# Shaping a minibinder for a Clostridium SMI1/KNR4 family protein

The starting design is an 81-residue minibinder that rests two helices against its target, an SMI1/KNR4 family protein from Clostridium.

Target sequence: MYIDKLENIIKSNNELSDKYPKEKWDEIELTLGINLPTDYKQFINKYGVGNINDFLWVLNPFTLNSNLNLIEKGAEIREVYIISKNEFPEDFTHDMFPNNGGLLPCAITDNGDEIYWLTSKINDEWHIVVYESRSSECYEYNMGLAEFLYKILTKEVECLAFPDDFPGDKCEFIK

Starting binder: SMIDEVVDFAGKFLSIVAGPDGEPSDFGFLTLERLLERFADKMAREPEEREVAEELREAIREARTGSELRAALDRLQARFS

Modelled complex:
């Protein structure tokens, strides 16, 4: 549902719809040891590799760019989180996947903000958690990724971690 | 000392986020700066660490690369450890 709403505000080039067949997704999910949310897989299949408004980068498991790859960049973010929590446990209060109820990275921003799923047993019910780069603040949203992106872009929801000029007046996916 | 802890932490962090050229990604560098500012805040709470905390904040502001930041931290360690 929200992926359809998102399509209405972010132009996509449908020349590449269904880029990644189920077999490719099955390989990714086997490697991660968990099933990914349906809305995320739909987003990646529709938009591919890129960013929103020159700022927010949804990580993609199929890119060769290790700085944007869900698995490779996700592993870096995870290791950094663990080191940060060991040093500053009062500021980094979550567990990391594969721990039960742990965070799994799904996006980053140009400011170094981290966007995570808060994982649970039902993959389509995962929440969004945003860690702000320049503070000890994090923000939780009881919604999936497509809903979060749509509501941020339409300004129905505000994320205080993001700068005042994001999203601005544009809704663009930039490859 | 606290500066020794900072240098050890930064070295470990950089070993995780460094790319093929030995430099961190933009994400890694920004994250390291964020965490070093937290060290400076922690150090500034101790009167005996206040000078080195301010020097640490200056190093963070001035460094533009992981190599420059590591060199600045090594100099602080030599001065204050």
């Amino acid at each position: 549902m929200y992926i359809d709403k998102l399509e209405n505000i972010i132009k996509s080039n449908n020349e590449l719809s269904d880029k990644y067949p189920k077999e490719k997704w099955d390989e990714i999910e086997l490697t991660l040891g968990i099933n990914l949310p349906t809305d995320y897989k739909q987003f990646i299949n529709k938009y591919g590799v890129g960013n929103i408004n020159d700022f927010l980068w949804v990580l993609n498991p199929f890119t060769l760019n290790s700085n944007l790859n869900l698995i490779e960049k996700g592993a870096e973010i995870r290791e950094v989180y663990i080191i940060s929590k060991n040093e500053f446990p009062e500021d980094f209060t979550h567990d990391m996947f594969p721990n039960n109820g742990g965070l799994l990275p799904c996006a980053i921003t140009d400011n170094g903000d981290e966007i995570y799923w808060l994982t649970s047993k039902i993959n389509d019910e995962w929440h969004i958690v945003v860690y702000e780069s320049r503070s000890s603040e994090c923000y939780e949203y009881n919604m999936g990724l497509a809903e979060f992106l749509y509501k941020i872009l339409t300004k129905e929801v505000e994320c205080l971690a993001f700068p005042d000029d994001f999203p601005g007046d544009k809704c663009e996916f930039i490859k | 000392s606290m500066i020794d802890e900072v240098v050890d932490f930064a070295g470990k962090f950089l070993s995780i986020v460094a790319g093929p050229d030995g430099e961190p990604s933009d994400f890694g560098f920004l994250t390291l700066e964020r965490l070093l500012e937290r060290f400076a805040d922690k150090m500034a709470r101790e009167p005996e660490e206040r000078e080195v905390a301010e020097e640490l904040r200056e190093a963070i502001r001035e460094a533009r690369t992981g190599s420059e930041l590591r060199a600045a931290l090594d100099r602080l360690q030599a001065r204050f450890s």

The binder's first helix lays Phe9, Phe13 and Ile16 along a target helix bearing Val80 and Ile83. Its second helix brings Leu35, Arg38 and Phe39 to the target's Phe88 and Phe92 patch, while binder Arg34 and Arg38 form salt bridges with target Glu114 and Asp91, respectively.

All structures and outcomes here come from computation, not experiment. Each round mutates the template, meaning the best binder so far.

## 1. Glu33Val

Problem: Would the binder be expected to bind better or worse after Glu33Val?

Solution: Neither, predicted binding is similar. Glu33, on the second helix, has no stable target contact, and valine only grazes target Arg134, so there seems little to gain or lose. The template stays.

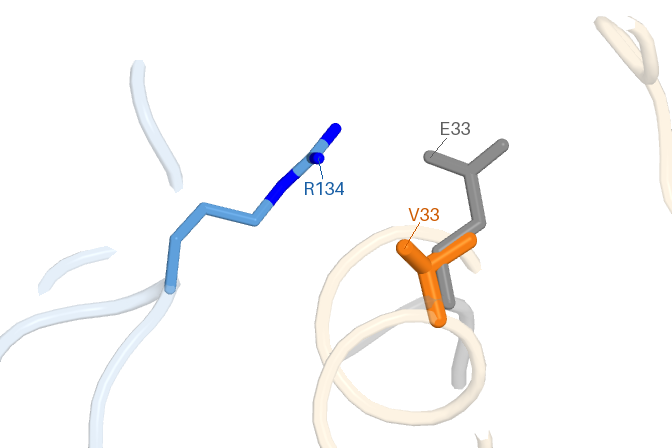
Glu33Val beside target Arg134, with the old side chain in gray, the new one in orange and the target in blue. These views use one predicted model apiece and draw its polar contacts as dashes; only those that persist from model to model count as bonds in the text.

## 2. Leu30Ser, Arg38Thr and Lys42Phe

Problem: Imagine the template with Leu30Ser, Arg38Thr and Lys42Phe. How would its affinity compare?

Solution: Predicted affinity is far lower, and the template stays. Of these second-helix residues, Arg38 is the most engaged, pairing with target Asp91 and lying against Phe88 and Phe92. Its loss is a plausible cause, but the variant cannot be placed reliably and the mutations come together.

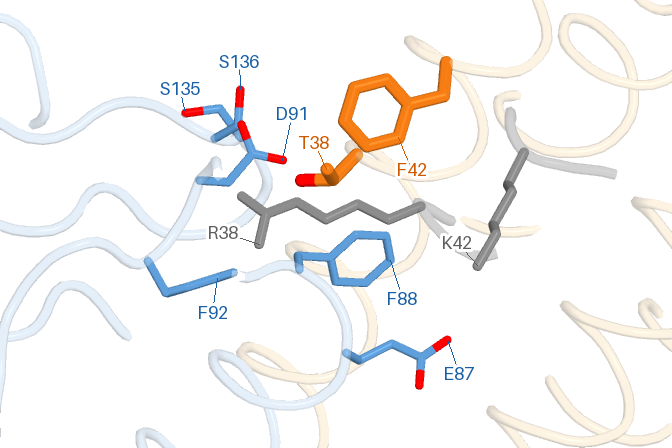
Arg38Thr and Lys42Phe with target Glu87, Phe88, Asp91 and Phe92.

## 3. Thr31Val

Problem: Is the Thr31Val variant predicted to be the better binder?

Solution: No, it is predicted to be comparable. Valine trades threonine's hydroxyl for a methyl of similar size, and both meet target Val80 from the second helix. The template keeps threonine.

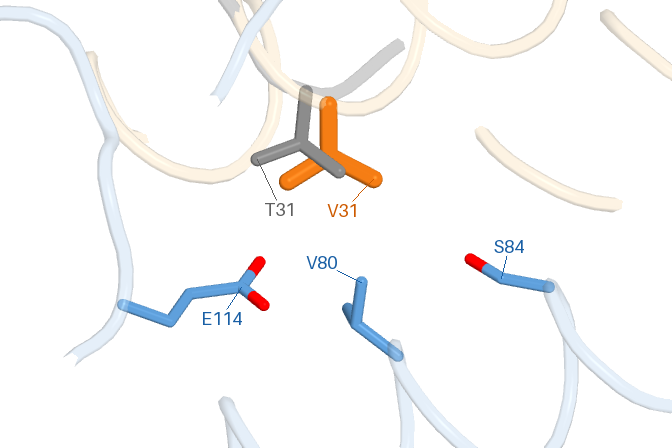
Thr31Val with target Val80, Ser84 and Glu114.

## 4. Glu5Arg

Problem: Would Glu5Arg strengthen or weaken predicted binding?

Solution: It strengthens predicted binding. On the first helix, Glu5 holds a negative charge near target Glu87. Arginine turns that likely repulsion into a salt bridge, which probably explains the gain, although other contacts also rearrange. Arg5 joins the template.

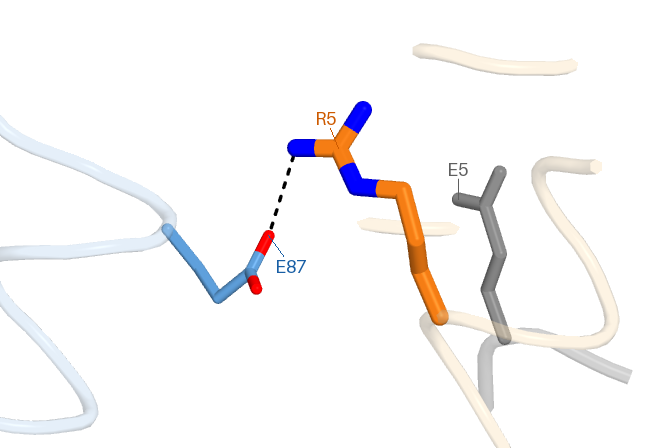
Glu5Arg beside target Glu87.

## 5. Phe9Leu, Arg34Ser and Arg38Lys

Problem: Suppose the template takes Phe9Leu, Arg34Ser and Arg38Lys. What happens to its affinity?

Solution: It is predicted to fall. Leu9 loses target Ile83, and Ser34 gives up a hydrogen bond to the backbone of target Ser133. Lys38, though still positive, leaves target Asp91 and Phe88 for the loop around Ser133 as the binder shifts. Any of these could contribute, and none is kept.

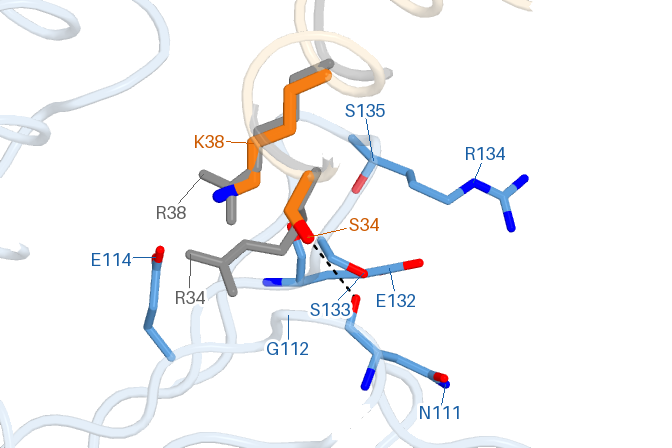
Arg38Lys and Arg34Ser near target Glu132, Ser133 and Arg134, with the old binder overlaid on the new pose.

## 6. Phe27Gln, Leu35Asn and Lys42His

Problem: Are Phe27Gln, Leu35Asn and Lys42His together predicted to make a better binder?

Solution: No, predicted binding is comparable. Along the second helix, Gln27 trades packing against target Asp110 and Asn111 for hydrogen bonds to Lys73 and Glu114. Asn35 leaves target Phe88 and Phe92 to bond with Ser84, and His42 bonds to target Glu90 instead of the Glu87 backbone. The polar gains may offset the lost packing. The template stays.

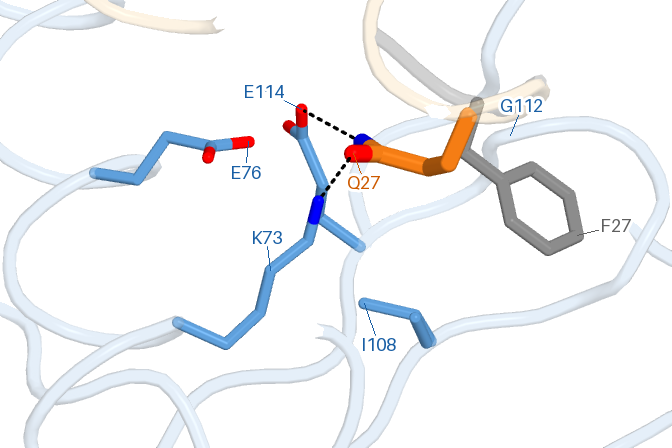
Phe27Gln near target Lys73, Gly112 and Glu114, with the old binder overlaid on the new pose.

## 7. Phe27Asn

Problem: Should we expect better or worse binding after Phe27Asn?

Solution: Far worse, according to the prediction. Phe27 lies against target Asp110 and Asn111, whereas asparagine touches Asn111 and Gly112 and hydrogen-bonds to target Arg134. Binder Ile16 also loses target Ile83. Asparagine may be too short to replace the ring, even with a new bond, so Phe27 stays.

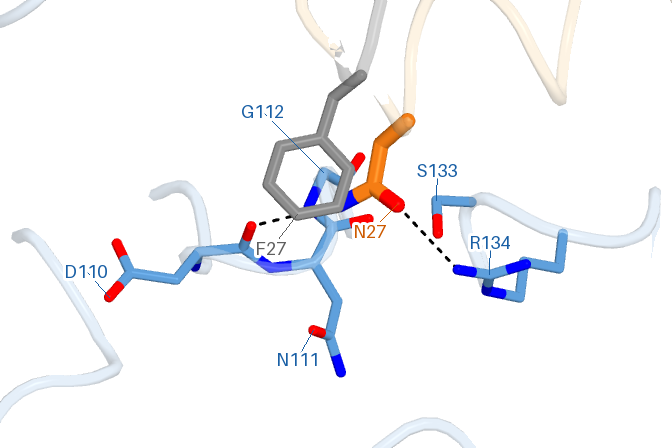
Phe27Asn with target Asp110, Asn111, Gly112 and Arg134.

## 8. Phe9Leu, Leu35Lys and Arg38Phe

Problem: Picture the template with Phe9Leu, Leu35Lys and Arg38Phe. How would its affinity compare?

Solution: Computed affinity is lower. The binder shifts, and Leu9 again loses target Ile83. Lys35 leaves the target's aromatic patch for a salt bridge with Glu114, while Phe38 reaches target Phe92 but cannot pair with Asp91. The individual costs cannot be separated, and the template stays.

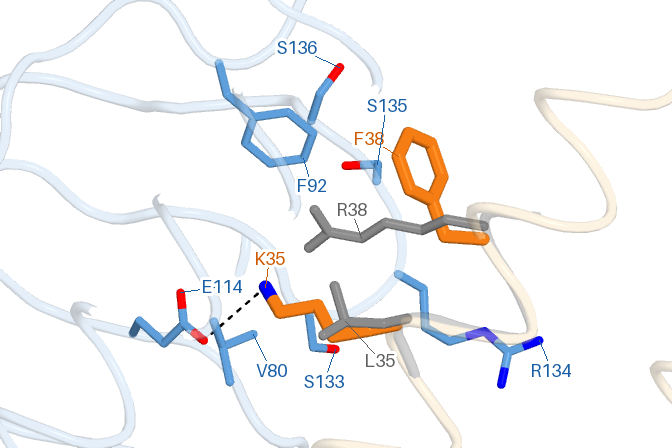
Arg38Phe and Leu35Lys near target Val80, Phe92 and Glu114, with the old binder overlaid on the new pose.

## 9. Ile16Gln

Problem: Is Ile16Gln predicted to improve binding?

Solution: No, it is predicted to be far worse. From the first helix, Ile16 touches target Glu76, Glu79, Val80 and Ile83. Glutamine keeps only Ile83, and the binder moves. A polar amide probably suits this partly greasy surface poorly, and it is not kept.

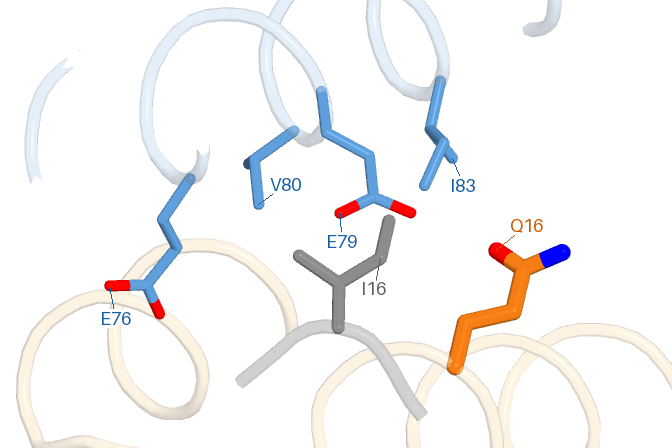
Ile16Gln with target Glu76, Glu79, Val80 and Ile83.

## 10. Ile16Met

Problem: Would the binder be expected to bind better or worse after Ile16Met?

Solution: Predicted binding is far worse. Methionine retains target Val80 and Ile83 but loses Glu76 and Glu79, and binder Val17 loses target Glu76 too. With both flexible replacements faring badly, isoleucine's compact, branched shape seems to matter beyond its hydrophobicity. Ile16 stays.

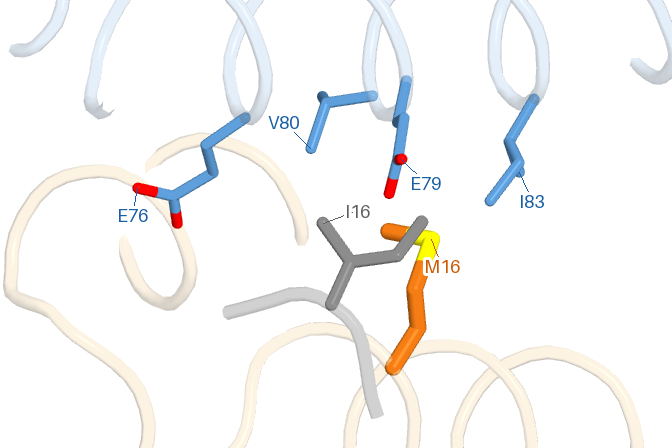
Ile16Met with target Glu76, Glu79, Val80 and Ile83.

## 11. Phe9Leu

Problem: Imagine a binder differing from the template only by Phe9Leu. How would its affinity compare?

Solution: Predicted affinity is lower. Leucine here touches target Ile83 and Glu87, as phenylalanine does, but binder neighbors Phe13 and Ile16 lose some packing. The larger ring may help seat the whole first helix, and the template keeps it.

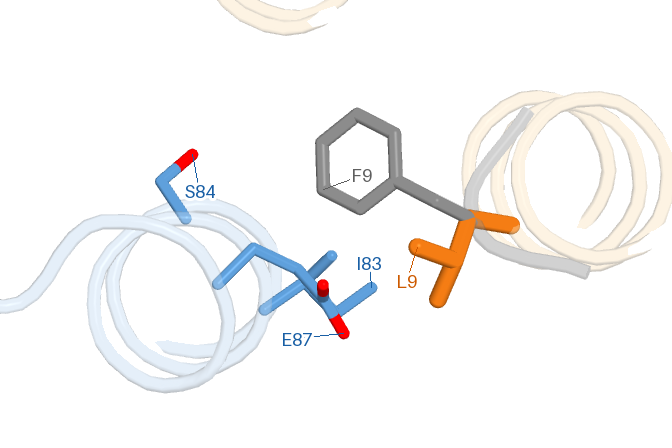
Phe9Leu with target Ile83, Ser84 and Glu87.

## 12. Phe9Tyr

Problem: Is the Phe9Tyr variant predicted to be the better binder?

Solution: No, it is predicted to be far worse. Tyrosine keeps target Ile83 and Glu87 and adds a hydrogen bond to Ser84, so the contacts do not explain the drop. Burying the hydroxyl may cost more than that bond returns. Phe9 stays.

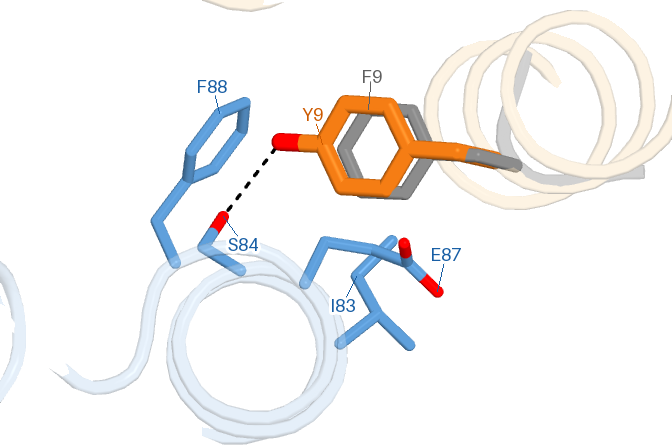
Phe9Tyr with target Ile83, Ser84, Glu87 and Phe88.

## 13. Gly28Ser

Problem: Would Gly28Ser make predicted binding better or worse?

Solution: Far better, in the prediction. Gly28, early in the second helix, has no lasting target contact, while serine hydrogen-bonds to target Lys73 and Glu76. Binder Phe27 also gains packing against target Lys73 and Ile108. A small hydroxyl seems to reach these charged partners without crowding them. Ser28 joins the template.

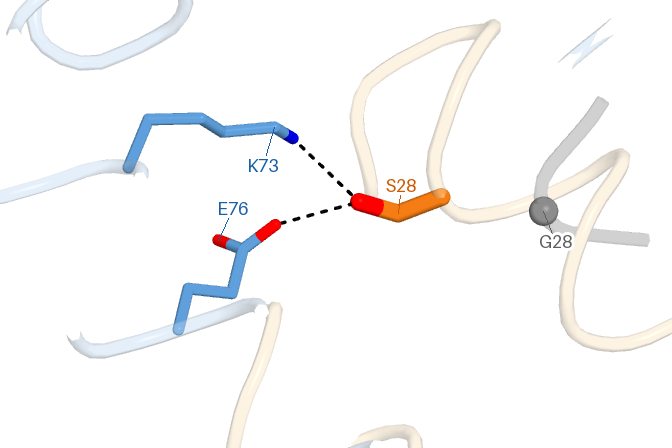
Gly28Ser with target Lys73 and Glu76.

## 14. Arg5Tyr

Problem: Suppose the template changes only by Arg5Tyr. What happens to its affinity?

Solution: It is predicted to fall. Tyrosine touches and hydrogen-bonds to target Glu87, but the salt bridge is gone. Arginine's advantage over both glutamate and tyrosine suggests that positive charge is what counts, and Arg5 stays.

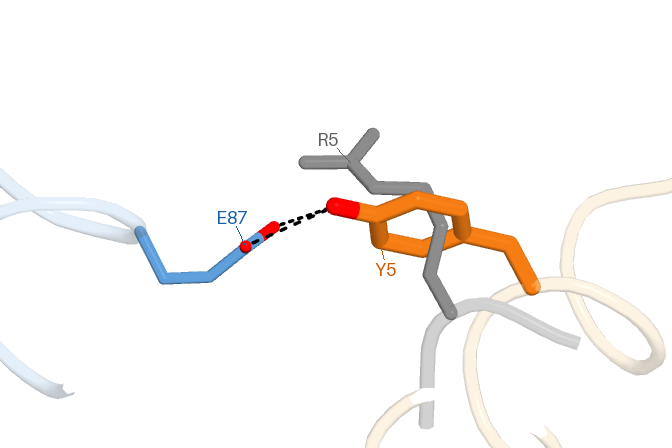
Arg5Tyr beside target Glu87.

## 15. Phe39Leu

Problem: Is Phe39Leu predicted to improve binding?

Solution: No, predicted binding is far worse. On the second helix, Phe39 spans target Glu87 and Phe88, while leucine reaches only Phe88. Binder Ser28 also loses its bond to target Lys73. The broad aromatic ring may steady the entire helix, and the template retains it.

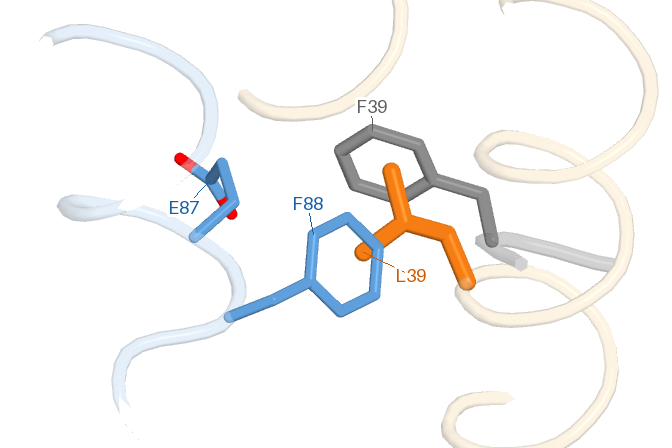
Phe39Leu with target Glu87 and Phe88.

## 16. Val17Thr, Thr31Val and Arg34Asn

Problem: Should we expect better or worse binding after Val17Thr, Thr31Val and Arg34Asn?

Solution: Predicted binding is better. Thr17 keeps the first helix's contact with target Glu76, and position 31 goes from brushing target Val80 to resting against Gly112. Asn34 preserves a hydrogen bond to target Ser133 while removing a positive charge beside target Arg134. Less repulsion is a plausible reason, but no mutation is isolated on this template. All three are carried forward.

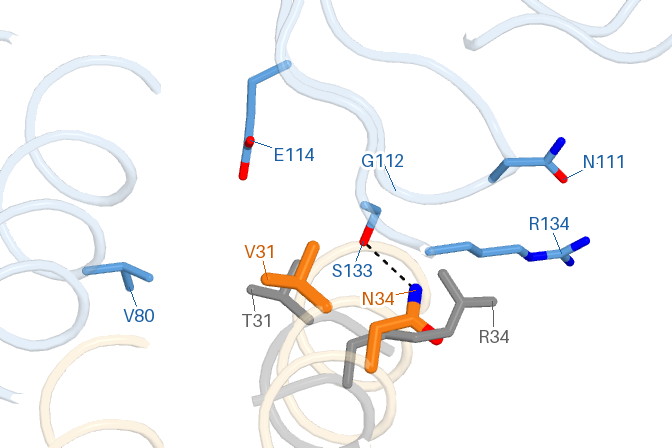
Arg34Asn and Thr31Val with target Val80, Gly112, Ser133 and Arg134.

## 17. Phe27Gln

Problem: Picture the template with Phe27Gln alone. How would its affinity compare?

Solution: Predicted affinity is roughly unchanged. Glutamine keeps target Ile108 and Gly112, loses Ile77 and Glu114, and hydrogen-bonds to Lys73. It is longer than asparagine, which may help it stand in for the ring. The template keeps Phe27.

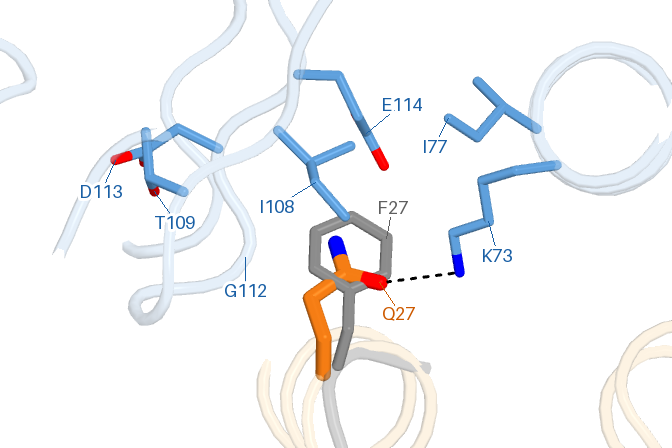
Phe27Gln with target Lys73, Ile77, Ile108, Gly112 and Glu114.

## What this target wants

The best design comes from round 16. It carries Glu5Arg, Val17Thr, Gly28Ser, Thr31Val and Arg34Asn, and is predicted to bind far better than the start, with a confidently modelled interface.

Final binder: SMIDRVVDFAGKFLSITAGPDGEPSDFSFLVLENLLERFADKMAREPEEREVAEELREAIREARTGSELRAALDRLQARFS

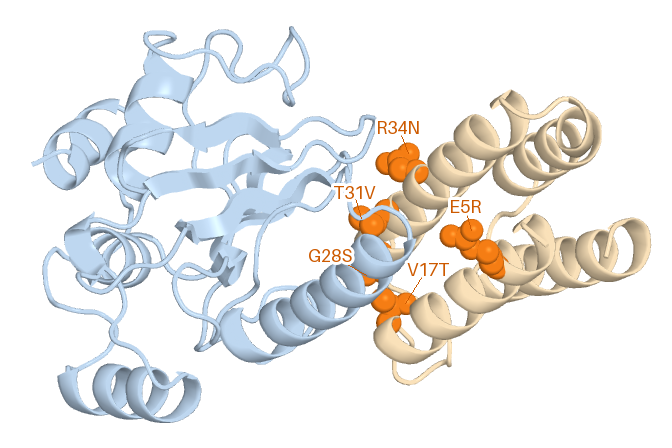
The final complex, with the target in pale blue, the binder in pale orange and side chains that differ from the start as orange spheres.

The predictions favor a closely fitted hydrophobic center: binder Phe9 and Ile16 against the target helix around Ile83, and binder Phe39 against target Glu87 and Phe88. Around it, they favor a positive charge at binder position 5 facing target Glu87, and a small hydrogen-bonding serine at 28 facing target Lys73 and Glu76.

Binder position 27 accepts phenylalanine or glutamine. Arg38 paired with target Asp91, and neutral Asn34 near target Arg134, also appear favorable, though that evidence comes only from combined mutations.

The predictions argue against shrinking the binder's rings at 9 or 39, adding a hydroxyl at 9, using an unbranched side chain at 16, shortening 27 to asparagine, or placing an acid at 5. They also counsel against trusting a new hydrogen bond alone, since it may not repay a lost salt bridge or a poorer fit.